The target was an ester cyclase from Chloroflexota.

Target sequence: MSNSTNKDVIKRFVTEVWNENKADVLDEILDPAYYDYSSEPRNREGLEHLLVIVNEAFPDHKTIIEEIVDEGDTVAVCETFCGTHSGPFRGIPASGKKFEVGRYRFFKVVNGKIVSHRGLLDLPALLRQIGADK

Starting nanobody, numbered sequentially along the chain: EVQLVESGGGVVQPGGSLRLSCAASGFTLSGYRAYWYRQAAGIERELIARIKDNGFTLYVDSVKGRFTISRDNSENTMYLQMNSLRAEDTGLYYCAALGASSSSGRGRTYWGQGTLVTVSS

Structure prediction before any mutation:
């Protein structure tokens, strides 16, 4: 399997799962032993929980891939995450404010399936933009 | 207009069973991924189970083998059968529904008000 297909798997993850809310795609692209360093629990259940939370808080959310590179099984992505704070987020009532922040992720992809993920959202910037950094 | 309403909560002894219902109105549940969450006092809501349109299920480890999620599309209702209940299962149980954005516009998450389950002797 070539490294170019690894980027395609991650592009499907961002576009179809997150941007299009097509969680069934996870059955095709997520390894059964998927480990997520950035969710609780650290597995597919945690990822599905994040989809619910993000769609509650930011129903119009969108992720734009700014840069994507790979080496071996690793895919690294620099993203812009944007939306409108239209629902509750971490106990903070909807502000109606728009946000645009960075998110940075690393994936392992083996045999066409995502085996692991770790990422970091610029949460301080997000909280500042929705007026919740006090 | 749009509602999810949970029912079937109550007080039960350890080892007992309860069946929760989540009735949808104002939309058709069959086009949505359906979830059960629970919230113990002082803790964030936690996902416990999910059922897809095609009937496939997912459970967190703490409930696997004890809880069964199901759906009756003709009644526009989702269920959670809870067996072998433990004290740590005590909490407020919510249903949630998430729609796919590409099938009917931007997907939204709907939540119920919750139904209380208390497991105590």
């Amino acid at each position: 399997m070539s490294n170019s297909t690894n980027k395609d798997v991650i592009k499907r993850f961002v576009t179809e799962v997150w941007n299009e809310n097509k969680a069934d795609v996870l059955d095709e692209i997520l390894d059964p032993a998927y480990y997520d360093y950035s969710s609780e629990p650290r597995n597919r259940e945690g990822l599905e929980h994040l989809l619910v939370i993000v769609n509650e808080a930011f129903p119009d959310h969108k992720t734009i891939i700014e840069e994507i590179v790979d080496e071996g099984d690793t895919v690294a992505v620099c993203e812009t995450f944007c939306g409108t704070h239209s629902g509750p987020f971490r106990g903070i009532p909807a502000s109606g404010k728009k946000f645009e922040v960075g998110r940075y992720r690393f994936f392992k992809v083996v045999n066409g399936k995502i085996v692991s993920h770790r990422g970091l959202l610029d949460l301080p910037a997000l909280l500042r933009q929705i007026g919740a950094d006090k | 207009e749009v509602q999810l309403v949970e029912s079937g909560g109550g007080v039960v002894q350890p080892g007992g069973s309860l069946r929760l219902s989540c009735a949808a109105s104002g939309f058709t549940l069959s086009g949505y991924r359906a979830y059960w969450y629970r919230q113990a006092a002082g803790i964030e809501r936690e996902l416990i189970a999910r059922i897809k349109d095609n009937g496939f299920t997912l459970y967190v480890d703490s409930v696997k083998g004890r809880f069964t999620i199901s759906r009756d599309n003709s009644e526009n209702t989702m269920y959670l059968q809870m067996n072998s209940l433990r004290a740590e299962d005590t909490g407020l149980y919510y249903c949630a529904a998430l729609g796919a954005s590409s099938s009917s516009g931007r997907g939204r998450t709907y939540w119920g008000q919750g139904t209380l389950v208390t497991v105590s002797s």

All structures and shifts in binding described here were computed predictions, not measurements.

## Trial 1: G107->F

Relative to the starting design, which served as the first baseline, G107->F in the binder's CDR3 weakened the predicted interaction. Neither version could be placed reliably on the target, so no contacts explained the cost of swapping a flexible glycine for a bulky aromatic residue.

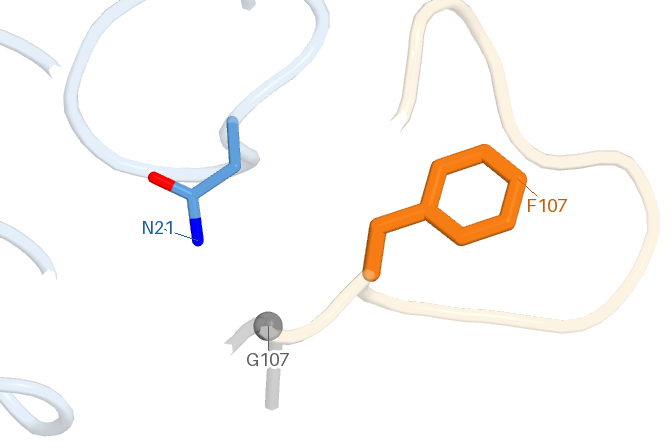
G107->F beside target N21, with the old side chain in gray, the new one in orange and the target in blue. Only one of the repeated predictions is pictured each time, with dashes for its possible hydrogen bonds; only those that persist from model to model count as bonds in the text.

## Trial 2: R33->P

With R33->P in CDR1, modelled binding got worse. Proline removed a positive charge and restricted the backbone, but without a dependable model of either complex, the cause remained open.

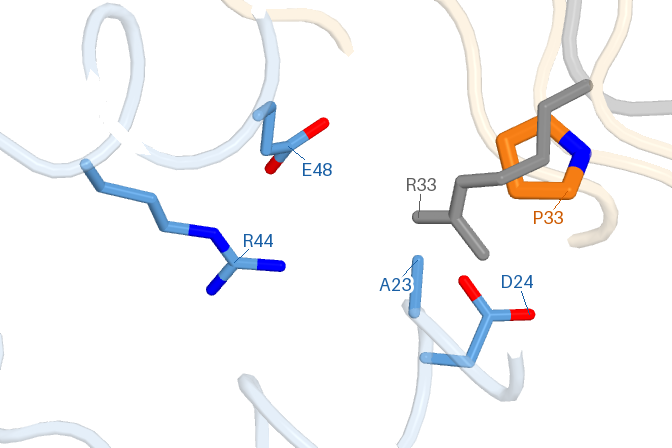
R33->P with target A23, D24, R44 and E48.

## Trial 3: R50->K

Under R50->K in CDR2, predicted binding was worse. Lysine preserved the charge while giving up arginine's broad, hydrogen-bonding guanidinium group. The binder's placement was uncertain before and after, so the loss could not be traced to a contact.

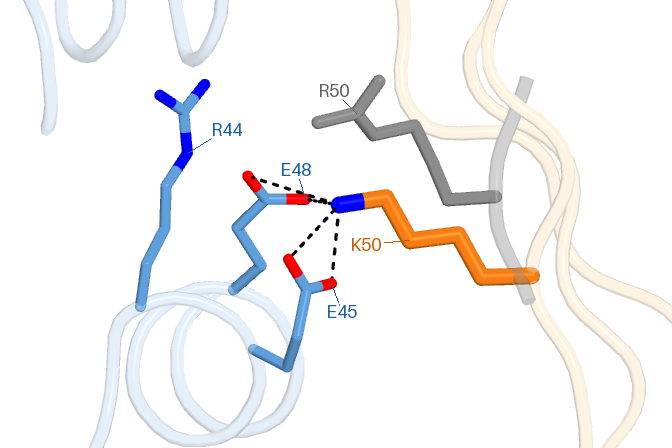
R50->K with target R44, E45 and E48.

## Trial 4: D53->S

Expected affinity was compromised by D53->S in CDR2. A small neutral side chain replaced an acidic one, and again there was no trustworthy arrangement of the two chains to interpret. The starting design remained the baseline.

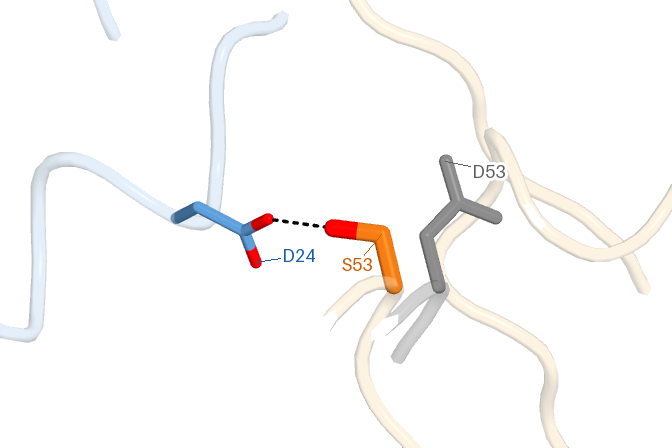
D53->S beside target D24.

## Trial 5: S102->P

Relative to the baseline, S102->P in CDR3 made the predicted interaction neither stronger nor weaker. This variant did settle into a defined position, with the proline ring against target E20. That brought no clear advantage, and the change was not kept.

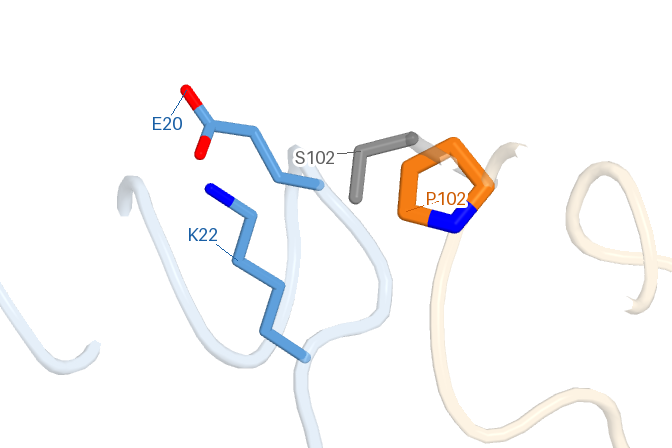
S102->P with target E20 and K22.

## Trial 6: T109->V

When T109->V was made in CDR3, modelled binding got better. Where the baseline had lacked a reliable placement, V109 now rested against V52, N55 and E56 on a target helix.

Valine is about the size of threonine, with a methyl group in place of the hydroxyl. It probably suited the nonpolar surface offered by target V52 and the carbon portions of its neighbours. This variant became the baseline.

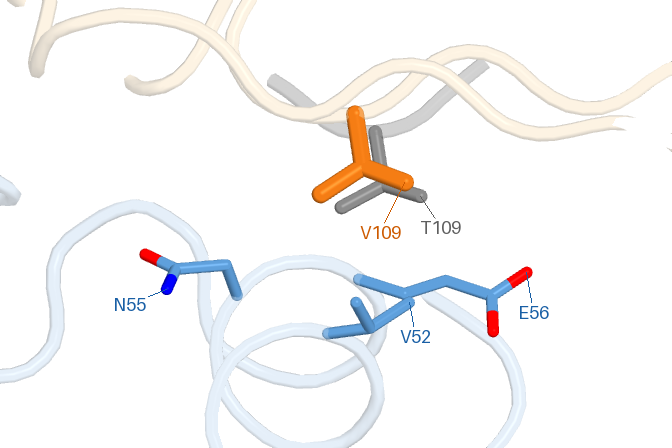
T109->V with target V52, N55 and E56.

## Trial 7: N54->K

Under N54->K in CDR2, predicted binding was essentially unaffected. Neither side chain made a consistent contact with the target, which may be why the added charge counted for little. Binder L47 lost its contact with target E45 at no evident cost, and the baseline stayed as it was.

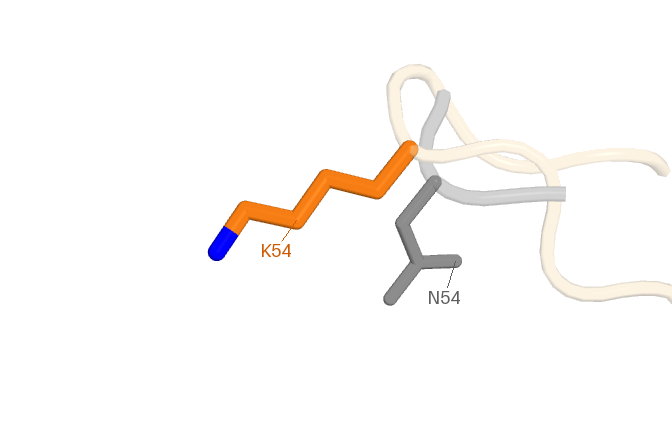
N54->K, with no target residue near enough to be drawn.

## Trial 8: A100->Y

Expected affinity was greatly improved by A100->Y in CDR3. Alanine had only grazed target N21, whereas tyrosine lay against both E20 and N21, where a target helix gives way to a loop. Elsewhere, binder L47 shifted from target E45 to E48, binder R50 also packed against E48, and binder K52 came to rest on target D24.

The larger side chain probably filled space that alanine had left empty and helped seat the rest of the binder. Y100 joined V109 in the baseline.

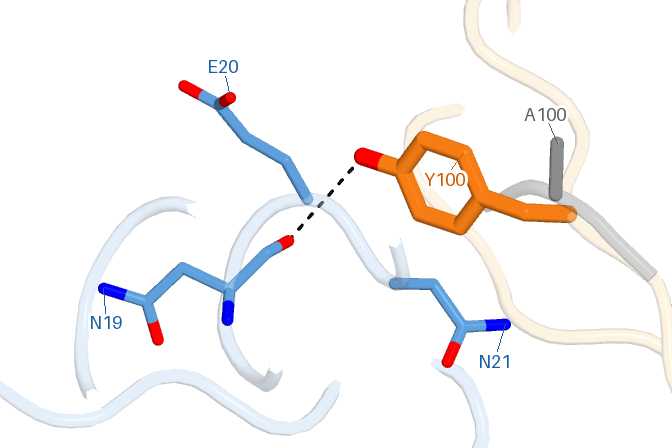
A100->Y with target N19, E20 and N21.

## Trial 9: R33->M/L58->N/V109->S

Compared with the baseline, R33->M/L58->N/V109->S, one change in each CDR, made the predicted interaction far weaker. M33 lay against target A23 and D24 but could not form arginine's salt bridges to D24 and E48. N58 gave up leucine's packing against target R44 and E45, and S109 only brushed the helix on which valine had rested. Among other shifts, binder K52 lost its salt bridge to target D24, and binder Y100 no longer packed against target N21.

Replacing two hydrophobic contact residues with polar ones was a plausible cause, although the three effects could not be separated. None of the changes was kept.

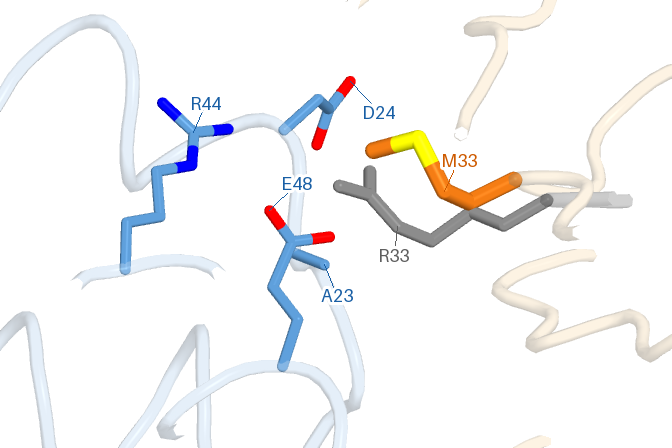
R33->M with target A23, D24, R44 and E48.

## Trial 10: K52->S/D53->K/N54->K

With K52->S/D53->K/N54->K in CDR2, modelled binding got better. The salt bridges from K52 to target D24 and D27 disappeared, and each new residue made only glancing contact with D24. However, binder Y35 gained packing against target E48, as did binder L47 against target E45.

The loop became more positive overall, which may have suited this acidic part of the target, and the smaller residue at 52 may have allowed a closer fit. No single change could be credited, though N54->K alone had made no clear difference on an earlier baseline. All three were carried forward.

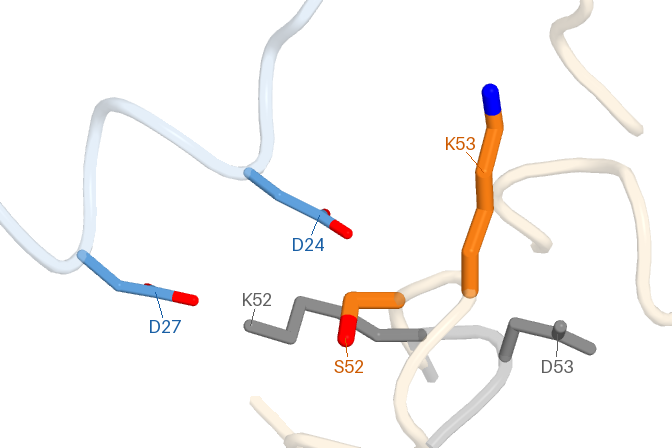
K52->S/D53->K with target D24 and D27.

## Trial 11: G107->L

Under G107->L in CDR3, predicted binding was worse. Glycine had formed a hydrogen bond between its own backbone and that of target P59. Leucine instead pressed against target N21, N55 and P59, while binder Y35 lost its hydrogen bond and packing with target E48, and binder L47 came away from target E45.

Together with G107->F, this suggested that bulk here disturbed the wider fit even when it added local contact. Glycine was retained.

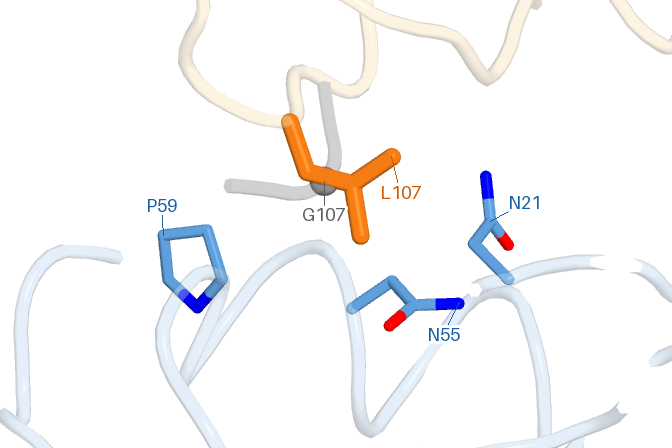
G107->L with target N21, N55 and P59.

## Trial 12: Y35->P/K54->Q/L58->A

Expected affinity was severely compromised by Y35->P/K54->Q/L58->A, spanning CDR1 and CDR2. In the baseline, Y35 had hydrogen-bonded to target E48 and packed against E48 and V52, L58 had lain on target R44 and E45, and K54 had skimmed target D24.

The variant could no longer be placed reliably and was dropped. Removing two packing side chains, and putting proline into a likely strand, could account for this, but the share of each change was unknown.

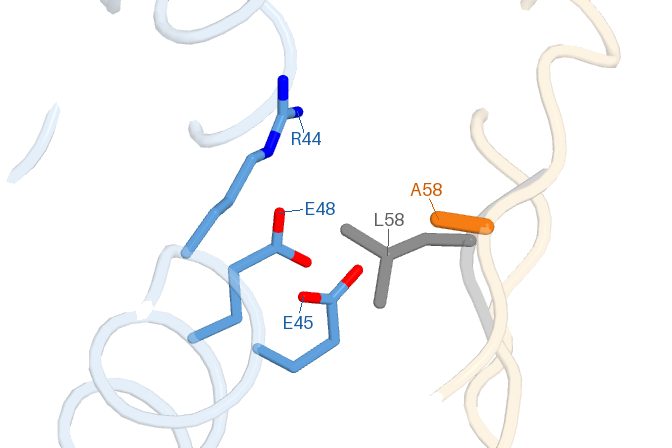
L58->A with target R44, E45 and E48.

## Trial 13: V109->Q

Relative to the baseline, V109->Q in CDR3 made the predicted interaction much weaker. Glutamine kept the contact with target E56 but lost N55. Binder Y35 and R50 stopped packing against target E48, and binder L98 left target L51. New contacts from binder Y37 to target V52 and a salt bridge from binder R45 to target E56 did not compensate.

As in the comparison with threonine, the site appeared to prefer a compact, nonpolar side chain. V109 stayed.

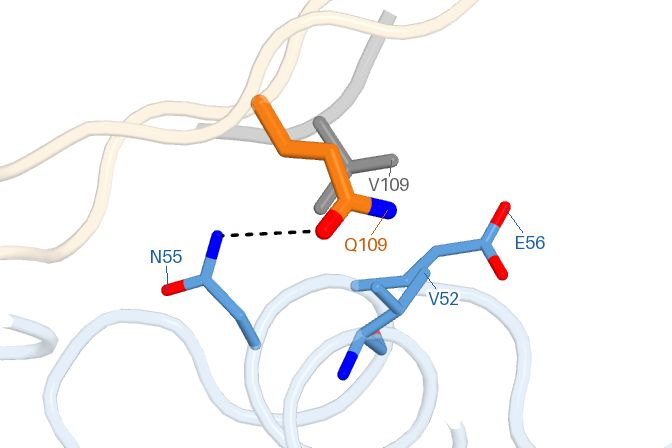
V109->Q with target V52, N55 and E56.

## Trial 14: R106->W

With R106->W in CDR3, modelled binding stayed about where it was. Tryptophan kept arginine's contact with target P59 and extended to D60. Binder R33 and R50 gained salt bridges to target D27, and binder K53 gained a backbone hydrogen bond with target D24.

In exchange, binder G99 lost its backbone hydrogen bond with target N21, and binder Y100 and W111 lost packing against target E20 and E56, respectively. Gains and losses seemed to cancel, and the change was not adopted.

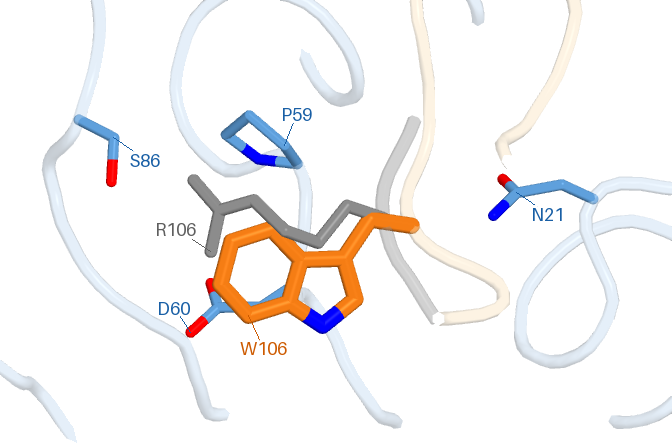
R106->W with target N21, P59, D60 and S86.

## Trial 15: Y100->Q

Under Y100->Q in CDR3, predicted binding was largely unaffected. Glutamine still lay against target N21, though no longer against E20. The hydrogen bond between binder G99 and N21 was lost, while the same links to target D24 and D27 appeared as in the previous trial.

Since alanine had fared far worse than tyrosine, reaching target N21 probably mattered more than having an aromatic ring. The baseline kept Y100.

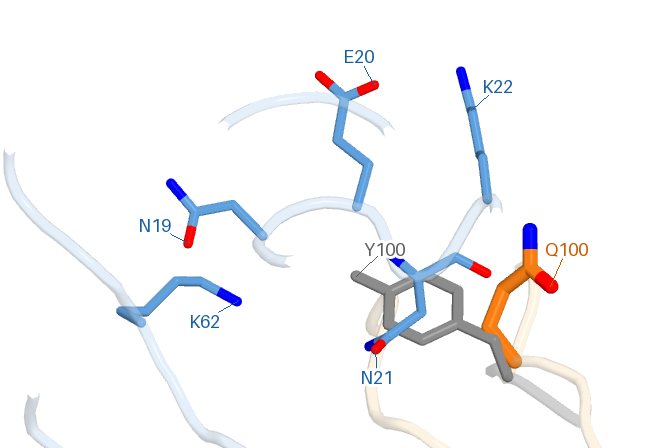
Y100->Q with target N19, E20, N21, K22 and K62.

## Trial 16: Y59->P/G105->K/R106->G

Expected affinity was reduced by Y59->P/G105->K/R106->G, across CDR2 and CDR3. Positions 59 and 105 made only marginal contact before and after. G106 lost arginine's packing against target P59, and binder Y100 lost target E20, although the extra links to target D24 and D27 appeared again.

Either the lost packing or altered backbone flexibility could have been responsible, since every change involved glycine or proline. The set was discarded.

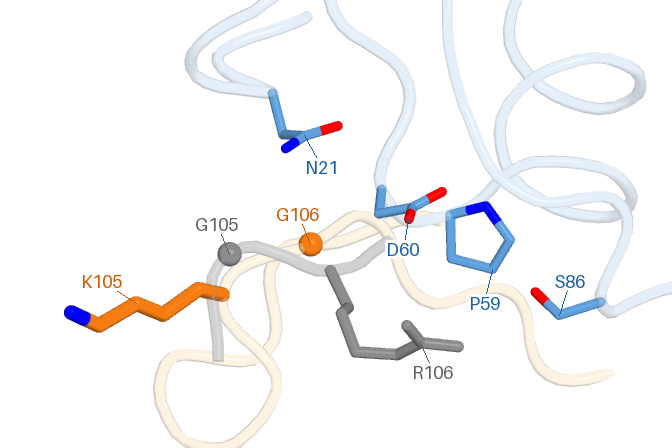
G105->K/R106->G with target N21, P59, D60 and S86.

## Trial 17: K54->H

Against the baseline, K54->H in CDR2 made the predicted interaction far weaker. Histidine packed against target D24, which lysine had only brushed, and binder L47 lost its contact with target E45.

The contacts did not explain so large a drop. Losing a positive charge may have contributed, but neutral asparagine had matched lysine on an earlier baseline, so charge alone was an incomplete explanation. K54 was retained.

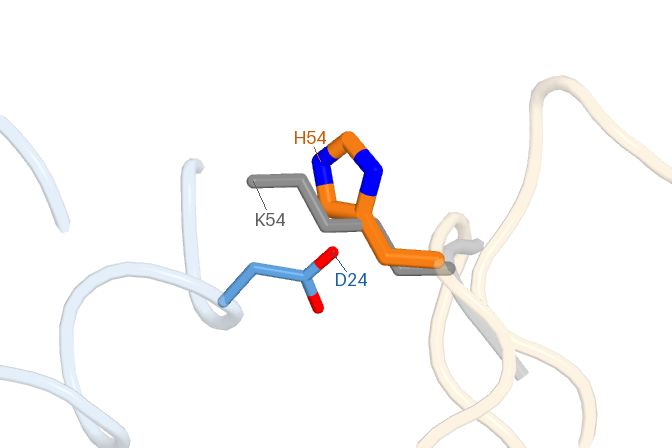
K54->H beside target D24.

## Trial 18: R33->S

When R33->S was made in CDR1, modelled binding stayed roughly level. Serine lost the salt bridges to target D24 and E48 and only grazed A23. Packing from binder Y35 and R50 to target E48, and from binder L47 to target E45, also disappeared.

CDR2 appeared to compensate: R50 formed a salt bridge with target D27, S52 hydrogen-bonded to target D24, and K54 gained a backbone hydrogen bond with D24. Arginine was therefore replaceable in this setting, suggesting that the earlier cost of R33->P may have come from proline itself. The baseline was unchanged.

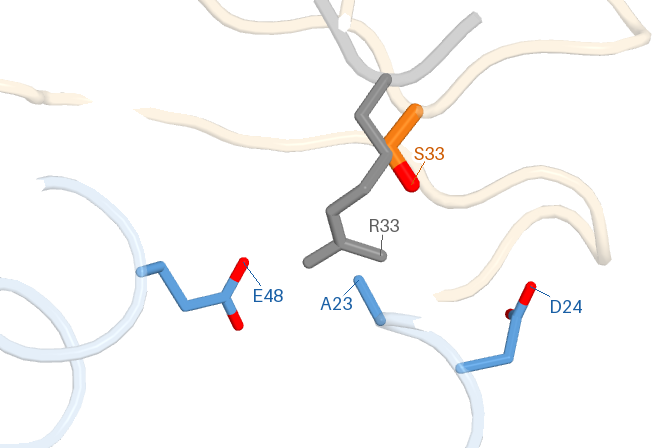
R33->S with target A23, D24 and E48.

## Final design and target preferences

The best design was the baseline set in trial 10. It carried K52->S/D53->K/N54->K/A100->Y/T109->V and was predicted to bind far better than the start, with a confidently modelled interface.

Final sequence: EVQLVESGGGVVQPGGSLRLSCAASGFTLSGYRAYWYRQAAGIERELIARISKKGFTLYVDSVKGRFTISRDNSENTMYLQMNSLRAEDTGLYYCAALGYSSSSGRGRVYWGQGTLVTVSS

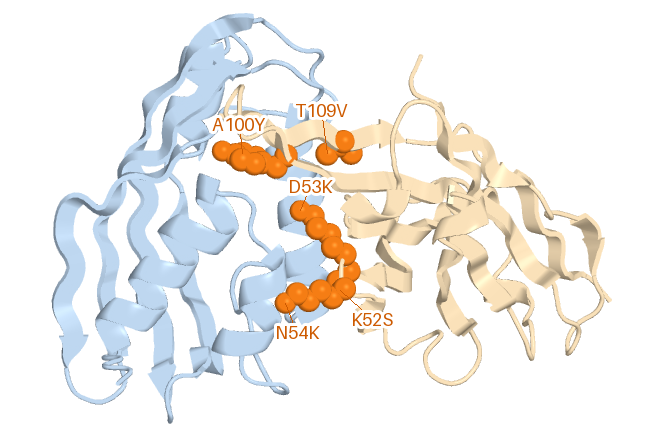
The final complex, with the target in pale blue, the binder in pale orange and the side chains that differ from the start as orange spheres.

The predictions favored hydrophobic and aromatic packing along the target helix running from R44 to E56. Compact, nonpolar V109 was the clearest case, joined by binder L98 on target L51 and N55, and binder L58 on target R44 and E45. Binder Y35 hydrogen-bonded to target E48, and binder R50 formed a salt bridge with it. Framework residues Y37, L47, V60 and W111 also lined this helix but were never varied.

In CDR3, the predictions favored a side chain at 100 long enough to reach target N21, either tyrosine or glutamine, and glycine at 107 for a backbone hydrogen bond to target P59. Arginine and tryptophan served about equally at 106. Near acidic target D24, they favored S52, K53 and K54 as a group, while individual salt bridges were a poor guide to the outcome.

They disfavored polar residues at binder position 109, bulk at 107, alanine at 100 and histidine at 54. On the poorly placed starting design, they also disfavored proline at 33, lysine at 50 and serine at 53. Replacing Y35 or L58 looked risky as well, although that evidence came only from combined changes.